Biochemist: The target is a DUF4286 family protein from Bacteroidales: MLAYNITFTMDYNVVNFWEQWIVQKFFPMMLETSLHSPKIFKVYTNATEQRIFTVQFLVESFSDYDSFQKDNEAAIIKQLAKTFGNDVVCFTSFIQEISLE

The starting nanobody, numbered sequentially along its chain, is: EVQLVESGGGLVQPGGSLRLSCAASGFTINFYDMSWVRQAPGKGLEWVSYIDDVDGTTNYADSVKGRFTISRDNSKNTLYLQMNSLRAEDTASYYCAREYDKDLKFSVWGQGTLVTVSS

Computed backbone of the complex, before any changes:
């Protein structure tokens, strides 16, 4: 399994606007790319002032990720910044499942 | 569209039990602090209980501690209030509310469900 993760950090009072944007804008935009099957994870930490969510998409191949990065990622990050400014900060990761046994 | 719908109210005898449900749509209940609030006939709003979005920590008004339990089922996107050892003074319309911010600028409220405790 290959996956693309976007981890979002925000204050509690932003969560409602972020959730609406995820459903109404972000998922439709991402599902027009080669990425698919999104899942949302709530990340629990001991830092109670912030809320952290990871959105994970499945990726079929390394070449699909490379094309997404070249063709789509910058526009998505720009749309995030335009929508939220500094109210939502994110980082991304591209991961491969490693089977043990 | 964001909605909260309360149900499970009714007539119950003193000492009885009742479970209220609050079904949420248009948002994910686990992302927010959620509360129960009640209004007795002819009186103002009284906060009853909350469950926080961080670790599920609960808190209760002194008048209901030990008798009421707030909970949620994230798979059903539903908040609950289990009310035990009901008393006449618990008679009220019960509302669930999403606590968006302590400022309550964008608070979401349900229509309420009536609980009547009488013999």
């Amino acid at each position: 399994m290959l996956a693309y993760n976007i981890t979002f950090t925000m204050d509690y009072n932003v969560v409602n606007f972020w959730e609406q944007w995820i459903v109404q804008k972000f998922f439709p935009m991402m599902l027009e790319t080669s990425l698919h099957s999104p899942k949302i994870f709530k990340v629990y930490t001991n830092a109670t002032e912030q809320r952290i969510f990871t959105v994970q998409f499945l990726v079929e191949s390394f070449s699909d990720y490379d094309s997404f990065q070249k063709d789509n990622e910058a526009a998505i990050i720009k749309q995030l910044a335009k929508t939220f400014g500094n109210d939502v900060v994110c980082f991304t990761s591209f991961i491969q499942e490693i089977s043990l046994e | 569209e964001v909605q909260l719908v309360e149900s499970g109210g009714g007539l119950v005898q003193p000492g009885g039990s009742l479970r209220l449900s609050c079904a949420a749509s248009g948002f994910t209940i686990n992302f927010y602090d959620m509360s129960w609030v009640r209004q007795a006939p002819g009186k103002g709003l009284e906060w009853v209980s909350y469950i926080d979005d961080v670790d599920g920590t609960t808190n209760y008004a002194d008048s209901v501690k030990g008798r009421f339990t707030i909970s949620r089922d994230n798979s059903k996107n539903t908040l609950y209030l289990q009310m035990n050892s009901l008393r006449a003074e618990d008679t009220a319309s019960y509302y669930c509310a999403r606590e968006y911010d302590k400022d309550l600028k964008f608070s979401v409220w349900g229509q309420g469900t009536l609980v009547t405790v009488s013999s």

Structural biologist: Every structure and binding effect here is a computed prediction, not an experimental finding.

Biochemist: The first design changes Val54 to Trp in the binder's CDR2. Valine's contacts are unknown, since the starting nanobody cannot be placed reliably. Which way does binding move?

Structural biologist: Upward, in the prediction. Trp54 lies against the target's Lys42, Tyr44, Arg51, Ile52 and Phe53, and its backbone hydrogen-bonds to Tyr44. The broad indole probably anchors the loop on a surface too wide for valine. This becomes the incumbent.

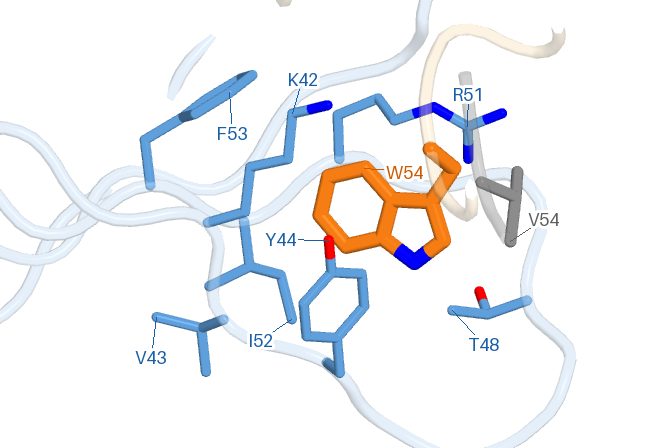
Val54 to Trp, with the old side chain gray, the new one orange and target residues, including Lys42, Tyr44, Arg51 and Phe53, blue. In every panel, a dashed line is a polar contact in that particular model; some don't hold up in repeat predictions, and the text doesn't count them.

Biochemist: In CDR1, Thr28 hydrogen-bonds to the target's helical Glu19 through both backbone and side chain. What is the net effect of Thr28 to Trp?

Structural biologist: Essentially none is predicted. Trp28 keeps the backbone bond and meets the target's Glu19, Ile22, Val23 and Ile40. That packing may just offset losing the hydroxyl's bond and a contact between binder Asp101 and target Asn13. Thr28 stays.

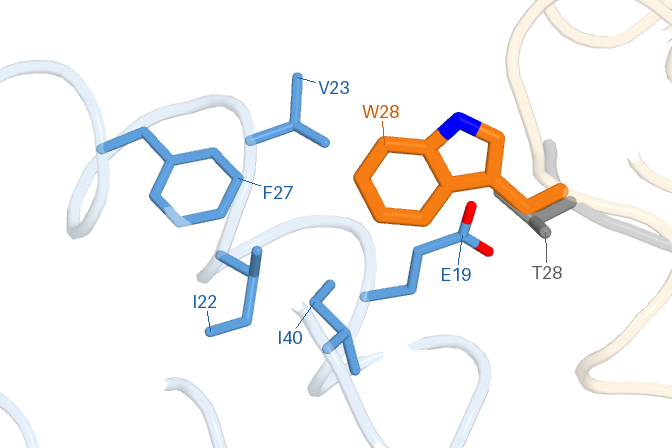
Thr28 to Trp, with the target's Glu19, Ile22, Val23 and Ile40.

Biochemist: Does Thr28 to Ala, at that same Glu19 contact, strengthen the hold?

Structural biologist: No, predicted binding stays roughly where it was. The backbone bond survives, while binder Asp101 again leaves target Asn13. Threonine's hydroxyl appears dispensable, but the incumbent stands.

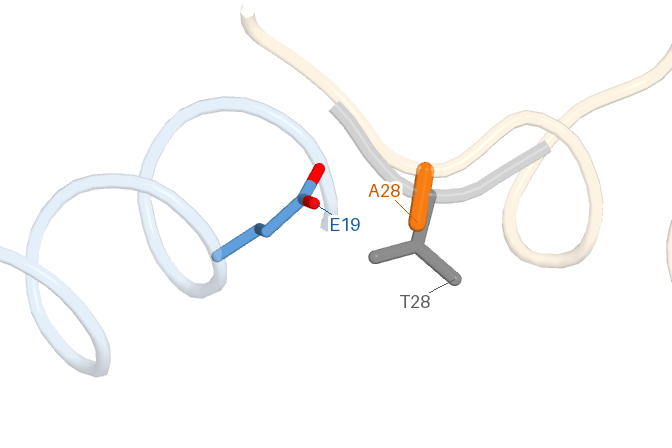
Thr28 to Ala, with the target's Glu19.

Biochemist: Ser107 in CDR3 has no lasting contact with the target. Does the Ser107 to Asp design hold on more tightly?

Structural biologist: Seemingly yes, by the prediction. Asp107 also stays clear of the target, and binder Asp101 loses its contact with target Asn13, so the contacts don't explain the gain. Asp107 is carried forward.

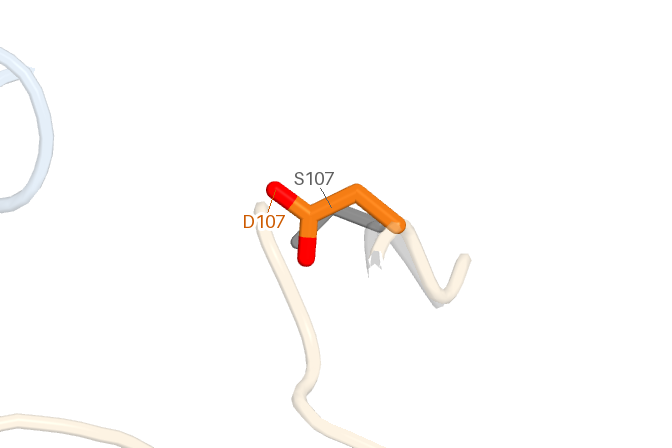
Ser107 to Asp, with no target residue near enough to draw.

Biochemist: Arg98 in CDR3 only grazes the target's Asn16. Which direction does Arg98 to Gly take binding?

Structural biologist: Downward, as modelled. Gly98 makes no steady contact, although binder Phe31, Trp54 and Tyr100 pick up target Trp18, Val43 and Asn16, respectively. Arginine may support the loop's shape or supply useful charge, so its contribution could exceed its direct contact. Arg98 stays.

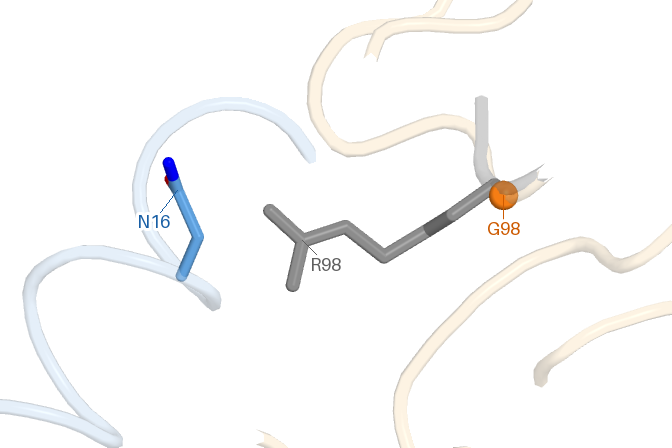
Arg98 to Gly, with the target's Asn16.

Biochemist: Next door, the backbone of Glu99 hydrogen-bonds to the target's Tyr12. What is the net effect of Glu99 to Asp?

Structural biologist: No net effect is computed. Asp99 makes the same bond, and a main-chain interaction plausibly cares little about side-chain length. The incumbent keeps Glu99.

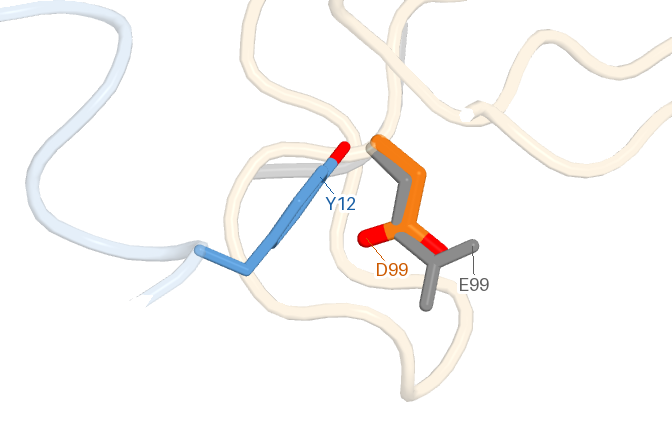
Glu99 to Asp, with the target's Tyr12.

Biochemist: Take Arg98 to Tyr together with Glu99 to Trp, where the old residues brush target Asn16 and bond to target Tyr12. Does that strengthen binding?

Structural biologist: No, predicted binding gets weaker. Both contacts persist, and the binder's Phe31 and Tyr32 even gain some. Adjacent bulky rings may strain the loop, or arginine may be missed, but the pair can't be separated. Neither is kept.

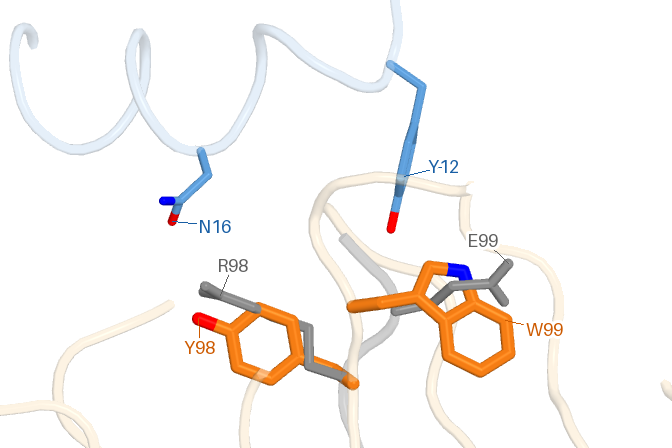
Arg98 to Tyr and Glu99 to Trp, with the target's Tyr12 and Asn16.

Biochemist: Tyr32 in CDR1 rests on the target's Val15 and Asn16 and hydrogen-bonds to Glu19. Does Tyr32 to Lys grip more tightly?

Structural biologist: Seemingly not; the modelled grip loosens. Lys32 still meets Val15 and Asn16, but instead of pairing with Glu19 it contacts target Tyr12 and bonds to its backbone. CDR3 gains contacts, while binder Asn30 and Trp54 lose interactions with target Lys42, and binder Asp53 with Tyr12. A flexible chain probably seats the interface less well than a ring. Tyr32 stays.

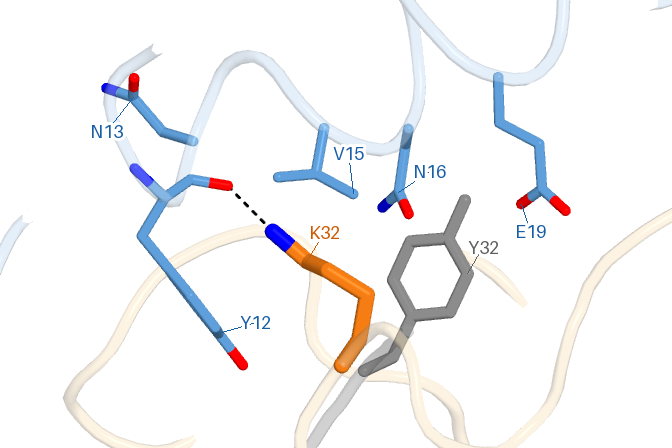
Tyr32 to Lys, with the target's Tyr12, Val15, Asn16 and Glu19.

Biochemist: Its neighbor Phe31 nestles against target Val15, Glu19 and Phe53. Which way does binding go with Phe31 to Tyr?

Structural biologist: Sharply downward in the prediction, with no dependable binding arrangement left. The ring likely occupies a snug, largely nonpolar pocket where an added hydroxyl finds neither room nor a partner. Phe31 stays.

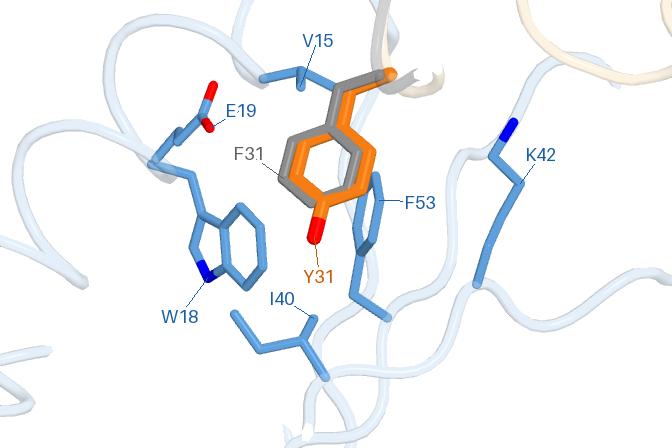
Phe31 to Tyr, with the target's Val15, Trp18, Glu19, Ile40 and Phe53.

Biochemist: Now Phe27 to Ser in CDR1, with Tyr100 to Thr in CDR3. The phenylalanine skims target Glu19, and the tyrosine skims target Tyr12 and Asn13. What is the net effect?

Structural biologist: A predicted net gain. Ser27 hydrogen-bonds to Glu19, Thr100 settles against target Asn16, and binder Phe31 reaches target Trp18. Small polar groups may suit these polar partners better than loosely engaged rings, though neither replacement can claim the credit alone. Both join the incumbent.

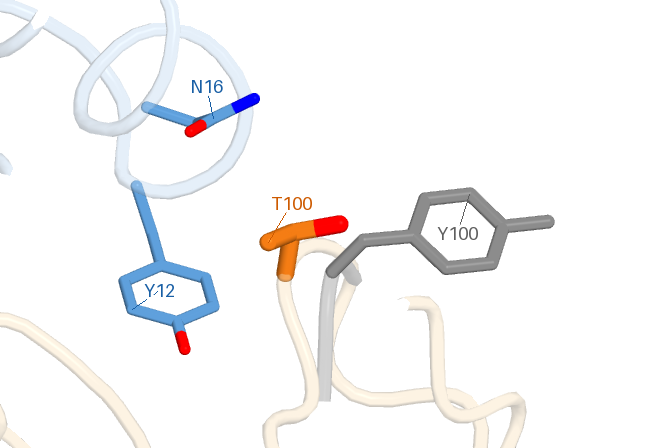
Tyr100 to Thr, with the target's Tyr12 and Asn16.

Biochemist: Thr28 still bonds to target Glu19, and Arg98 now hydrogen-bonds to target Asn16. Does Thr28 to Lys plus Arg98 to Glu strengthen the hold?

Structural biologist: No, the computed binding weakens. Lys28 keeps only the backbone bond, with no salt bridge, and Glu98 loses touch with the target. Despite new contacts elsewhere, binder Ser27 and Trp54 lose hydrogen bonds to target Glu19 and Lys42, respectively. Reversing the charge near Glu19 may hurt, but either replacement could be responsible. Both are dropped.

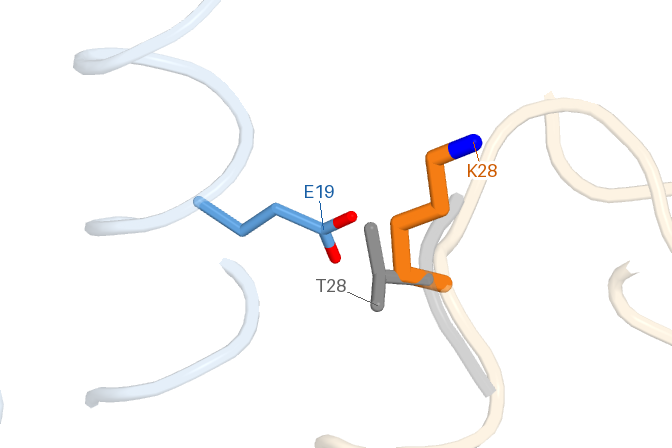
Thr28 to Lys, with the target's Glu19.

Biochemist: Does Arg98 to Tyr alone, replacing the residue that bonds to target Asn16, give a tighter grip?

Structural biologist: Seemingly not; the predicted grip loosens greatly, and the nanobody can no longer be placed reliably. Together with the glycine and glutamate designs, this suggests a need for arginine's reach and positive charge, which bulk cannot supply. Arg98 stays.

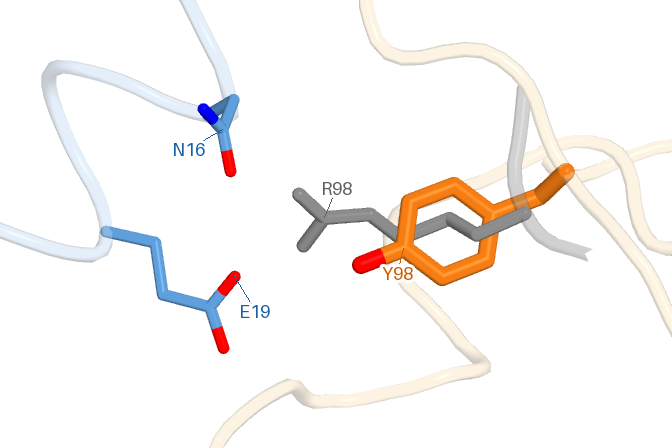
Arg98 to Tyr, with the target's Asn16 and Glu19.

Biochemist: Ser27 hydrogen-bonds to the target's Glu19. In which direction does Ser27 to Asn move binding?

Structural biologist: Downward, the prediction says. Asn27 makes only glancing contact with Glu19, as phenylalanine did. Serine's short hydroxyl probably sits at a bonding distance and angle that the longer amide cannot match. Ser27 remains.

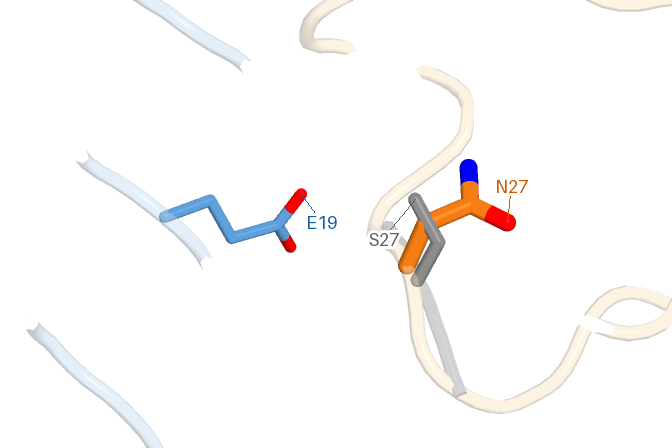
Ser27 to Asn, with the target's Glu19.

Biochemist: What is the net effect of Thr28 to Trp on the present incumbent, where threonine still bonds to target Glu19?

Structural biologist: A net gain in modelled binding. Trp28 retains the backbone bond and covers target Glu19 and Val23, although binder Trp54 and Arg98 lose hydrogen bonds to target Lys42 and Asn16. This replacement was neutral earlier, so context seems to matter. Perhaps Ser27 now satisfies Glu19, letting the indole's packing pay off. Trp28 is adopted.

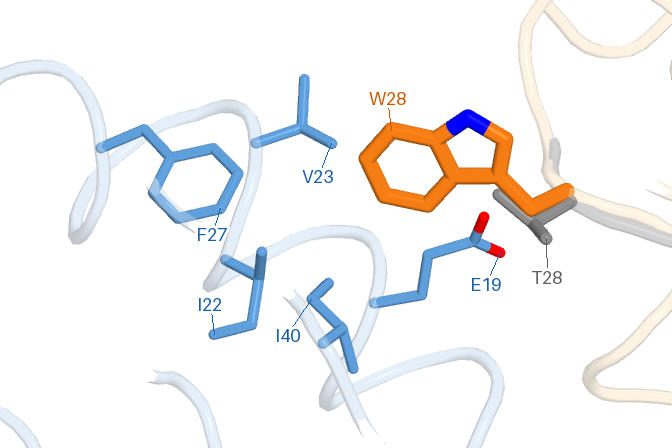
Thr28 to Trp, with the target's Glu19, Ile22, Val23 and Ile40.

Biochemist: In CDR3, Glu99 bonds through its backbone to target Tyr12, and Asp101 currently leans on target Asn13. Does Glu99 to Asp with Asp101 to Asn strengthen binding?

Structural biologist: Yes, it is predicted to. Asp99 keeps the backbone bond, while Asn101 only brushes Tyr12 and Asn13, so the contacts offer little explanation. Removing a negative charge might help, but Asp99 was neutral only in an earlier background, so Asn101's share is uncertain. Both are carried forward.

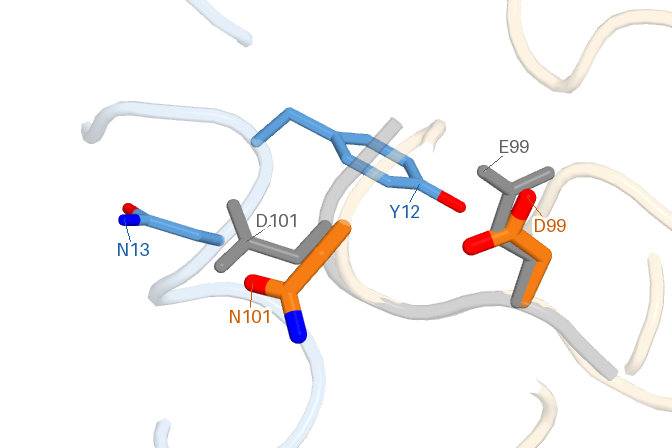
Glu99 to Asp and Asp101 to Asn, with the target's Tyr12 and Asn13.

Biochemist: In CDR1, Asn30 bonds to target Lys42 by backbone and side chain, while Tyr32 lies along target Val15, Asn16 and Glu19, bonding to the last. Does Asn30 to Leu with Tyr32 to Phe hold more tightly?

Structural biologist: Seemingly not; the predicted grip stays similar. Both side-chain hydrogen bonds go, but Leu30 keeps its backbone bond and rests against Lys42, and Phe32 preserves the ring's packing. Binder Asp53 gains a salt bridge to Lys42, while Trp54 trades target Lys42 and Phe53 for Thr48. Gains and losses may cancel, and the incumbent stands.

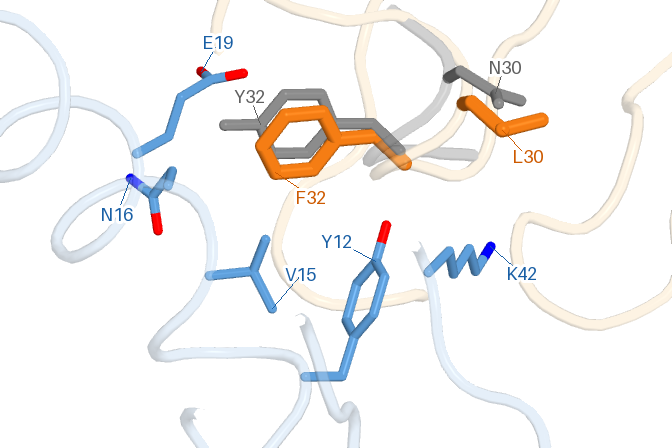
Asn30 to Leu and Tyr32 to Phe, with the target's Val15, Asn16, Glu19 and Lys42.

Biochemist: And which way does binding move when that same helix contact is changed by Tyr32 to Asp?

Structural biologist: Steeply downward in the prediction, leaving no credible placement. Aspartate removes the ring and would put negative charge beside target Glu19. Since lysine also fares poorly and phenylalanine is tolerated in its pair, the ring probably matters more than the hydroxyl. Tyr32 stays.

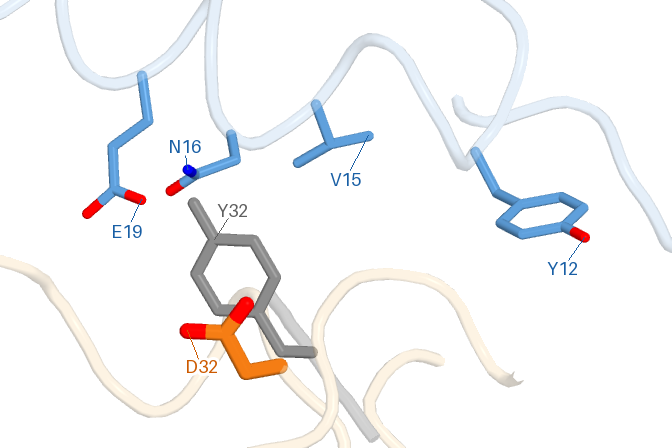
Tyr32 to Asp, with the target's Tyr12, Val15, Asn16 and Glu19.

Biochemist: Which design is best overall?

Structural biologist: The one carrying Ser27, Trp28, Trp54, Asp99, Thr100, Asn101 and Asp107. It has a confidently modelled interface and is predicted to bind far better than the start: EVQLVESGGGLVQPGGSLRLSCAASGSWINFYDMSWVRQAPGKGLEWVSYIDDWDGTTNYADSVKGRFTISRDNSKNTLYLQMNSLRAEDTASYYCARDTNKDLKFDVWGQGTLVTVSS

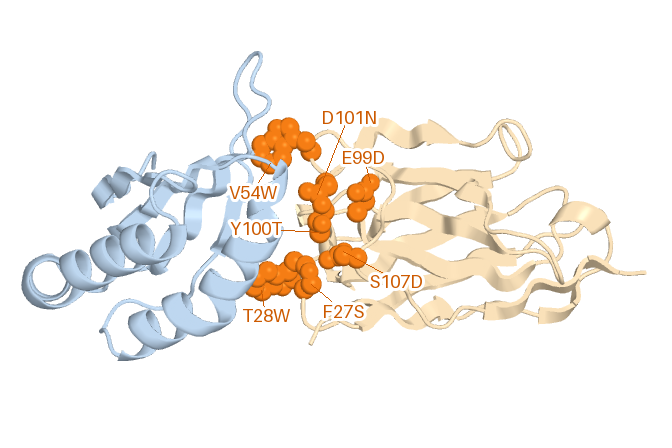
The final complex, with the target pale blue, the binder pale orange and side chains that differ from the start as orange spheres.

Biochemist: So what does this target want from a binder?

Structural biologist: The predictions favor aromatic anchors: binder Trp54 across the target's Lys42, Tyr44, Arg51 and Phe53; Phe31 among target Val15, Trp18, Ile40 and Phe53; and a ring at binder position 32 along the helix. Trp28 over target Val23 helps in the later background.

Around these, they favor well-placed polar partners. Target Glu19 takes hydrogen bonds from binder Ser27, Tyr32 and the Trp28 backbone, plus a salt bridge from Arg98 in the final model. Binder Asp53 pairs with target Arg51. Backbone bonds from binder positions 30 and 99 to target Lys42 and Tyr12 survive side-chain changes. Thr100, Asp99 and Asn101 arrive in favorable pairs, and Asp107 helps without evident contact.

They disfavor a hydroxyl on the binder's Phe31, lysine or aspartate at 32, asparagine in place of Ser27, and every replacement tried for Arg98.